A binder to this site on the MaoC family dehydratase N-terminal domain-containing protein from Halieaceae had to solve a mixed chemical problem: cover a helical face of aromatic and charged side chains while satisfying the backbone of an exposed strand edge. All structures here were modelled, so every effect on binding is a prediction, not a measurement.

Target sequence: MSRYWSDLQPGETFATGQLTLDREAILDFAAEFDPQPYHLDNAAAEDSIFGGLCASGWQVTALMMRLLTDTLHQQGVPVMGIDSVPSLRWKAPVFVDDTLQGKVTIRGGENNSRQAGCGRTHMDITVHNQDGRPVIELNAVLLVAHGEHSDAA

Starting binder: MALTREEAREVLREYFPDFNRSTGSPDPYGSSVSFDASDEGDEKVLEALFYIGYSDDPEKLEEFLSAVRR

Folding the sequences together gives this model.
């Protein structure tokens, strides 16, 4: 069952699935995209301000976007694209074998957008590790389809 | 935008070092960034992050691309 733009109410929340980030994934991403010593080498990471081998913040960003997308798909929300990301904030390192889960909150939206047939939905996601510590936060404006009725409100 | 998987990787290999250089640390606490998809560069980065997030599950990526429809 689809949840079109007008079906999303401010204050609604959804929990995402969980994702565990293992050492191989951290090393592979860092080697290609973000080859910093503290993402690649245990000793260097232990000596760093992070205190241990940790994921690139950009890897965590991509995984957060995946958690958000999967959750909206499961809820039947027809996301047609991203309008903007007003704020993306890195809060804490993600270490080897940390398990991540997000909480999505609908904040509201506007009926119109740059894409015909879509409204803008403002939504936030906060991702926590297994200890409940926030690691990354996002305020996003997504393009969400109106229903086939063309009644956009 | 119809980025291939390799084009998405190339976008990010260029973007991440430039961002890290400008902030002095790629993942510092207290850092924030914004994106506006009306900017072509920002839109490419956002799409590339989406593709990379699903790089280990190409079947699911294809499912979502089919569902989104252009």
């Amino acid at each position: 069952m689809s949840r079109y733009w007008s079906d999303l109410q401010p204050g609604e929340t959804f929990a995402t699935g969980q994702l565990t980030l293992d050492r191989e994934a951290i090393l592979d991403f860092a080697a290609e995209f973000d080859p910093q010593p503290y993402h690649l080498d245990n000793a260097a990471a232990e000596d760093s301000i992070f205190g241990g081998l940790c994921a690139s913040g950009w890897q965590v960003t991509a995984l957060m976007m995946r958690l958000l997308t999967d959750t909206l798909h499961q809820q039947g929300v027809p996301v047609m694209g991203i309008d903007s990301v007003p704020s993306l904030r890195w809060k804490a390192p993600v270490f080897v074998d940390d398990t991540l889960q997000g909480k999505v909150t609908i904040r509201g939206g506007e009926n119109n957008s740059r894409q015909a047939g879509c409204g803008r939905t403002h939504m936030d996601i906060t991702v926590h590790n297994q200890d409940g510590r926030p690691v990354i936060e996002l305020n996003a404006v997504l393009l969400v389809a109106h229903g086939e009725h063309s009644d956009a409100a | 935008m119809a980025l291939t998987r390799e084009e998405a990787r190339e976008v990010l290999r260029e973007y991440f070092p430039d961002f890290n250089r400008s902030t002095g640390s790629p993942d510092p606490y207290g850092s924030s960034v914004s994106f506006d998809a009306s900017d072509e560069g920002d839109e490419k980065v956002l799409e590339a992050l989406f593709y990379i997030g699903y790089s280990d599950d190409p079947e699911k990526l294809e499912e979502f691309l089919s569902a989104v429809r252009r």

The 70-residue minibinder laid helix 1 over target F29, F33 and W58, paired its strand with the target's edge, and set helices 2 and 3 around target M65 to H73.

Predicted binding, given D27→S + S31→I + F64→Y, rose. In helix 3, Y64 kept the packing on target T69 and H73, and its hydroxyl added a hydrogen bond to target D70. Loop residue S27 settled against target F50, which the aspartate had only grazed, while strand position 31 stayed peripheral. No mutation could be credited alone, and all three entered the parent sequence.

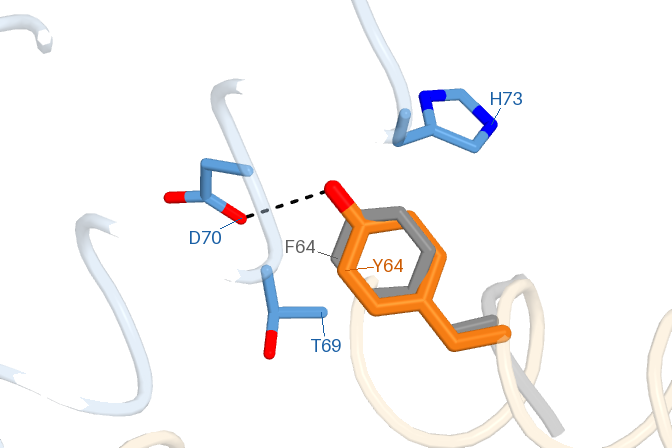
F64→Y beside target T69, D70 and H73, with the old side chain gray, the new one orange and target residues blue. Throughout, dashed lines are the polar contacts of just the one model drawn; the text counts only contacts that most of the models share.

G30→Q + F35→Q + L49→R left the modelled hold on the target far looser. No reliable pose emerged. Strand residue F35 had packed on target W58 and V85, and helix 2 residue L49 on W58 and M65, so polar replacements probably suited this greasy patch poorly.

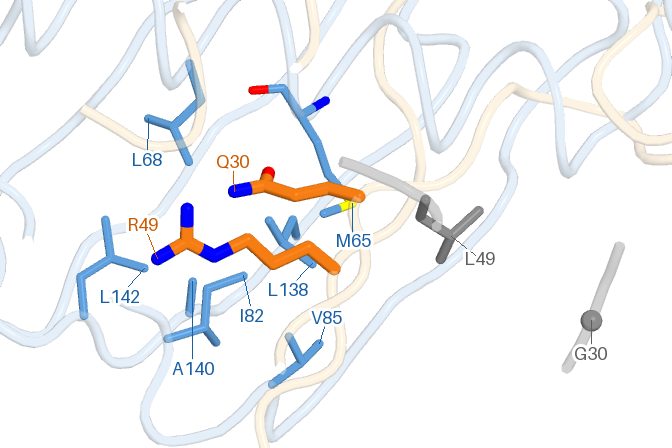
L49→R and G30→Q overlaid on the parent's pose, near target M65, I82 and V85.

Introducing S27→F + D36→Q + G53→Q brought a steep predicted decline. The complex could not be modelled confidently. Neutralizing strand residue D36 removed the charge that had paired with target R114, and added bulk may have crowded position 27 or position 53, where helix 2 hydrogen-bonded to target R66.

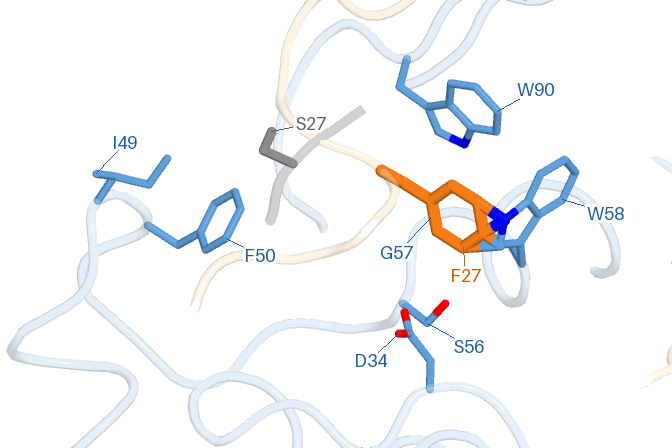
S27→F among target F50, W58 and W90.

With D36→L + A37→G + L49→I, the binder was expected to bind far more weakly than the parent sequence. L36 lost the salt bridge to target R114, and loop residue G37 kept the backbone bond to target D83 but not the packing. I49 traded target W58 for T61 and A62. Any of these could have contributed.

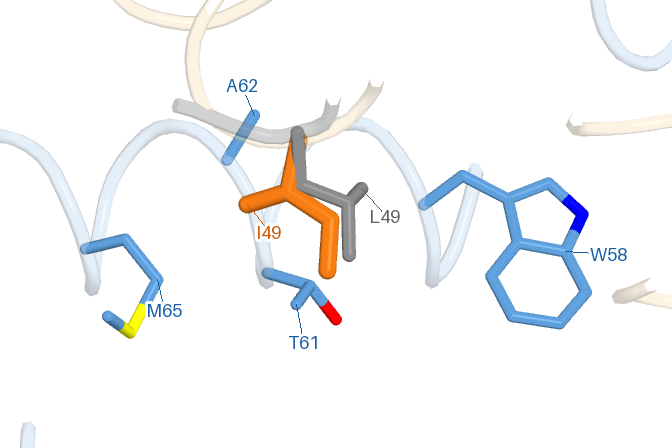
L49→I beside target W58, T61, A62 and M65.

Under S38→E + L49→W + G53→E, computed binding was much worse. The binder found no convincing placement. Loop position 38 had scarcely reached target R114, so the likelier trouble was two enlarged side chains on the contact face of helix 2.

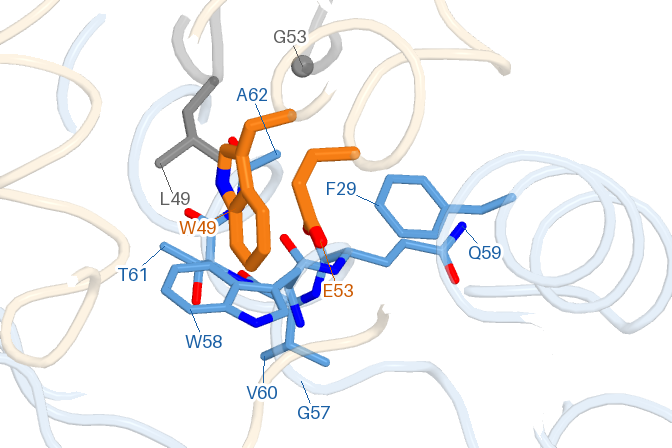
L49→W and G53→E overlaid on the parent's pose, near target F29, W58 and A62.

When G53→A was introduced alone, the model showed far looser binding. The new methyl touched target A62 and the backbone bond to R66 survived, but binder L12 and R13 came off target F33. Helix 2 apparently lay so close that even a methyl disturbed the binder's seating, a constraint that would also fit the glutamine and glutamate variants.

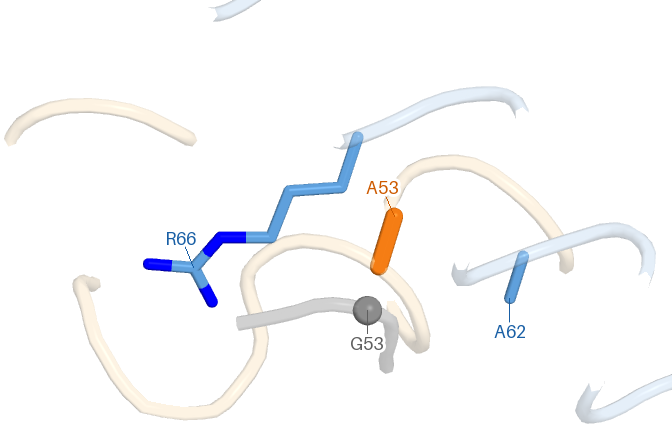
G53→A beside target A62 and R66.

Predicted binding with R13→Y + Y54→H + E63→A dropped sharply. In helix 2, Y54 had packed on target R66, T69 and D70 and hydrogen-bonded to R66 and D70; the shorter histidine offered only a bond to T69. In helix 1, Y13 forfeited the salt bridge to target E32. Both losses seemed more important than the marginal position 63 in helix 3.

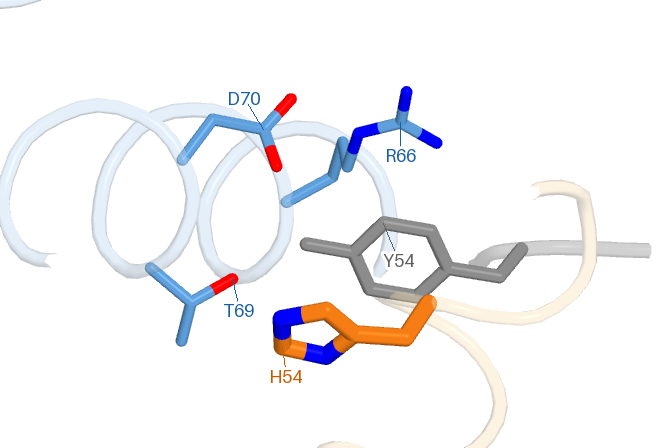
Y54→H beside target R66, T69 and D70.

L12→A + P28→V + I52→L left the predicted grip much looser. No pose was trustworthy. In the parent sequence, L12 in helix 1, P28 in the loop and I52 in helix 2 had rested on target F33, W90 and F29 respectively, suggesting that these aromatics needed well-fitted partners as well as nonpolar ones.

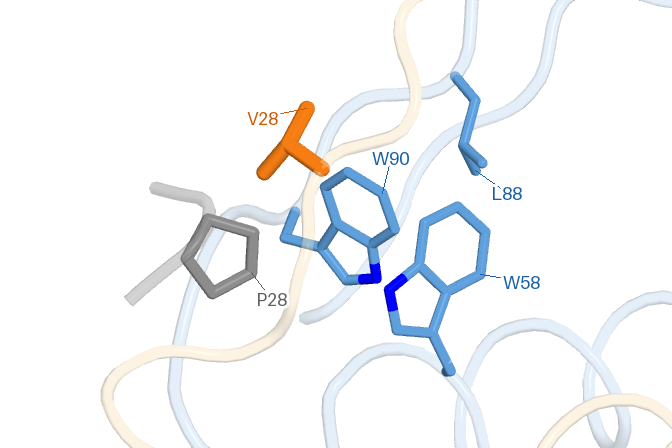
P28→V overlaid on the parent's pose, near target W58, L88 and W90.

Introducing A37→L produced a decline in modelled binding. The leucine, just past the binder's strand, kept both the backbone bond and the packing with target D83 and also reached I82. The contacts did not explain the setback.

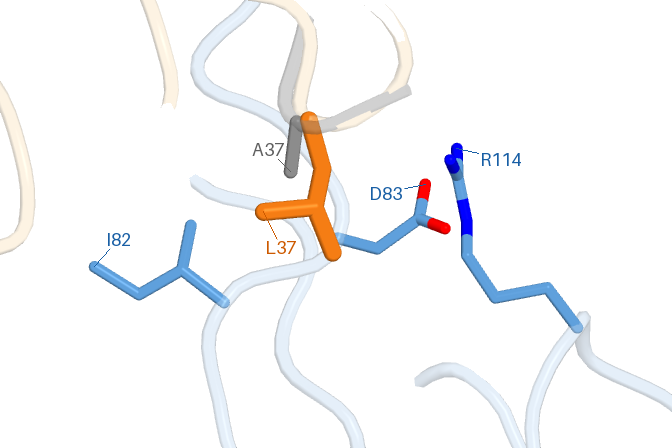
A37→L beside target I82, D83 and R114.

With Y15→N, the binder was predicted to bind more weakly. This helix 1 tyrosine had packed on target W58, whereas asparagine made no lasting contact, and binder N20 lost its hydrogen bond to target D34. A small amide was presumably poor cover for an indole ring.

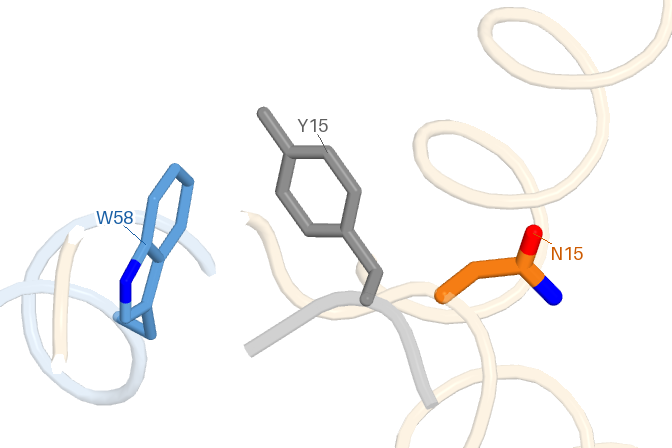
Y15→N beside target W58.

Under Y29→I, computed binding was better. This loop residue gave up target F50 but still packed on W90, K91, A92 and P93, and binder G30 gained a backbone hydrogen bond with W90. The compact, branched side chain may have let the strand pairing extend while preserving nonpolar contact. The mutation joined the parent sequence.

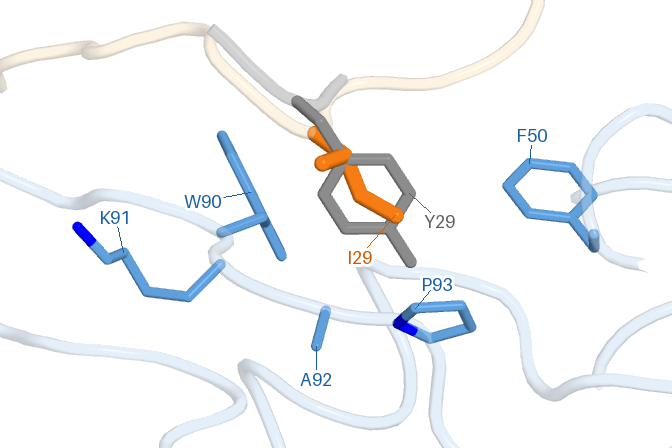
Y29→I beside target F50, W90, K91, A92 and P93.

Once A37→L + G53→A + S66→K were introduced, modelled binding was far looser. L37 touched target I82 but lost the backbone bond to D83, while A53 pressed on target A62 and R66. Position 66 in helix 3 had no stable contact either way. The first two mutations had each been unfavorable alone.

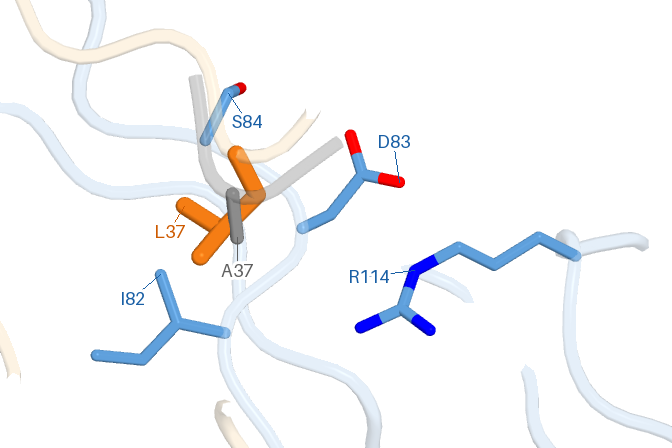
A37→L beside target I82, D83, S84 and R114.

Predicted binding, given A37→L + E63→A + A67→L, fell steeply. L37 again lacked the backbone bond to target D83, and binder L46, L49 and Y64 lost interactions with target I82, M65 and D70 respectively. The two mutated helix 3 positions hardly met the target, so the damage may have begun at position 37.

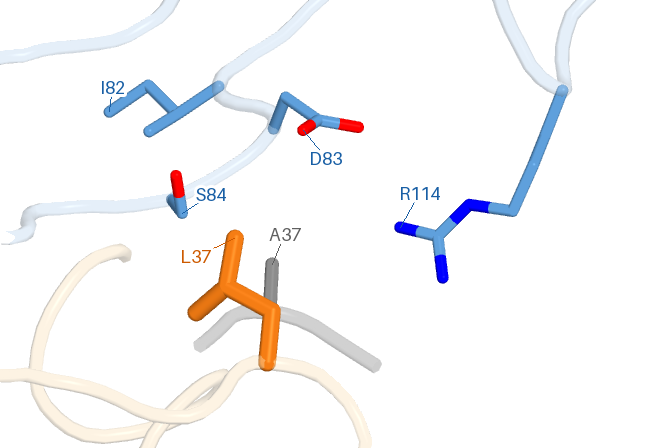
A37→L beside target I82, D83, S84 and R114.

L49→F left the computed hold far looser. The ring stayed on target W58 but exchanged M65 for T61 and A62, and binder F35 lost its own packing on W58. The space apparently suited leucine's shape, and a larger hydrophobe rearranged its neighbors.

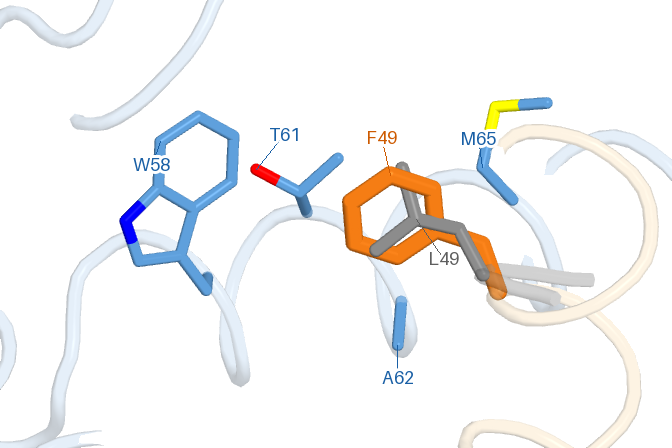
L49→F beside target W58, T61, A62 and M65.

Introducing R13→D + F19→Y + L49→I gave a large predicted decline. D13 put a negative charge where arginine had paired with target E32, Y19 left target W58, and binder L12 and F16 slipped off target F33. I49 kept the leucine's partners and added others, which pointed tentatively to helix 1 as the problem.

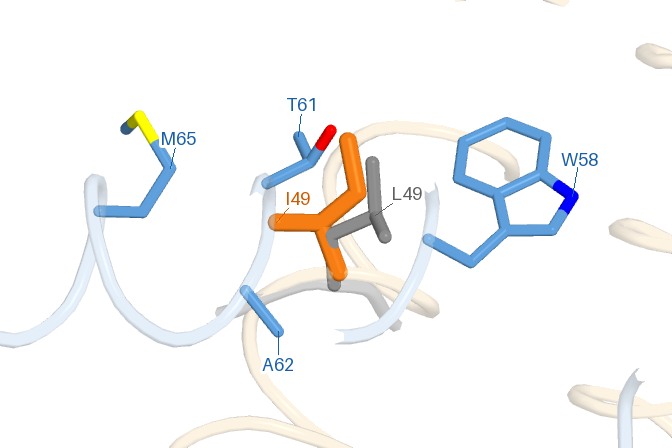
L49→I beside target W58, T61, A62 and M65.

With A67→L, the binder was expected to bind about as strongly as the parent sequence. Alanine had only brushed target M80, and leucine only brushed H73 and M80, so this helix 3 position seemed to lie at the rim. Alanine was retained.

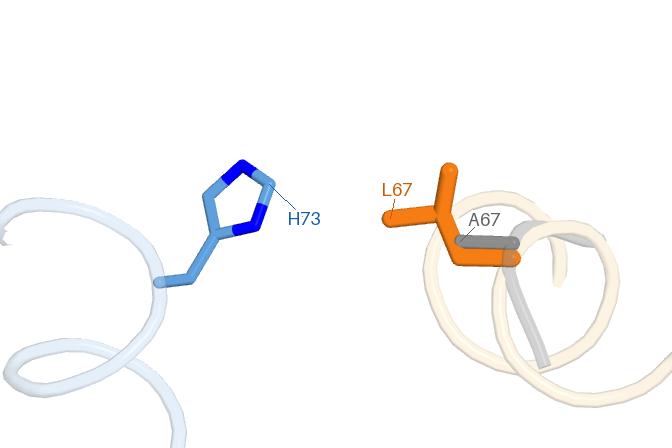
A67→L near target H73.

Under I29→W + I31→F + G53→D, modelled binding was much worse. W29 spread onto target F50, G57 and V60, F31 stayed peripheral, and D53 formed a salt bridge with target R66. Yet binder F35 and L49 both lost target W58. The added bulk probably displaced established packing, consistent with the crowding inferred at position 53.

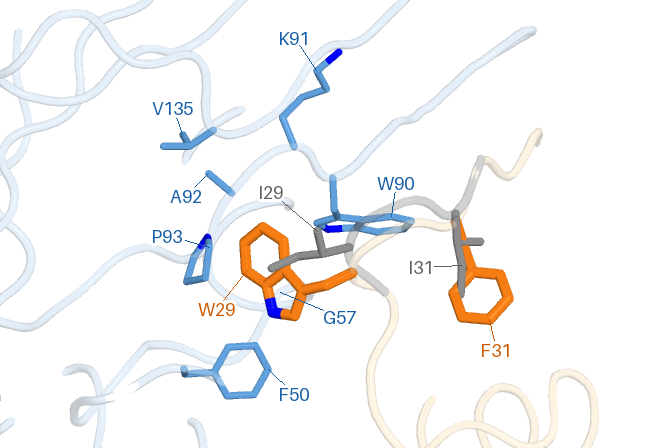
I29→W and I31→F near target F50, G57, W90 and P93.

When I29→G was introduced, the prediction was far looser binding. Glycine made a backbone bond with target W90 but surrendered the packing on W90 through P93, and binder P26 lost target Y38. The loop evidently needed a side chain here, perhaps to hold its shape as well as to cover the target.

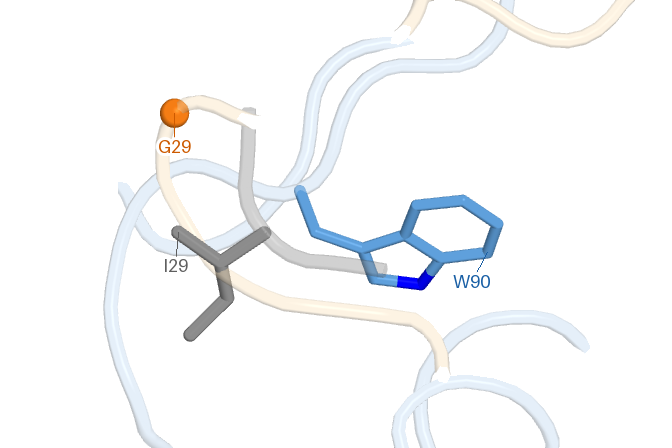
I29→G beside target W90, with the parent binder overlaid on the new pose.

The best design carried D27→S + Y29→I + S31→I + F64→Y. It had a confidently modelled interface and was predicted to bind far better than the start.

Final binder: MALTREEAREVLREYFPDFNRSTGSPSPIGISVSFDASDEGDEKVLEALFYIGYSDDPEKLEEYLSAVRR

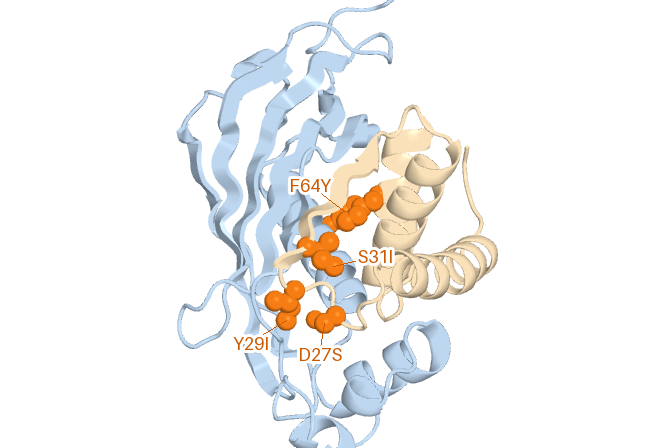
The final complex, with the target pale blue, the binder pale orange and side chains that differ from the start as orange spheres.

The predictions favored close-fitting nonpolar cover of the target's aromatics: binder L12, F16 and I52 over target F29 and F33, and binder Y15, F19, F35 and L49 around target W58. They also favored backbone pairing from binder G30, V33, F35 and A37 to target W90, L88, V85 and D83. Single mutations gave the firmest preferences: glycine at binder position 53, leucine at 49, alanine at 37, tyrosine at 15, and isoleucine over tyrosine or glycine at 29.

Support for the polar contacts came only from combined mutations or the modelled structures: binder R9 and R13 against target E32, binder D56 against target R66, and binder Y54 and Y64 hydrogen-bonding to target D70. The changes to avoid were any side chain at 53, extra bulk at 37 or 49, stripping the side chain from 29, and polar replacements around target W58. Additional contacts often accompanied weaker predicted binding, especially when the strand pairing or aromatic packing was disturbed.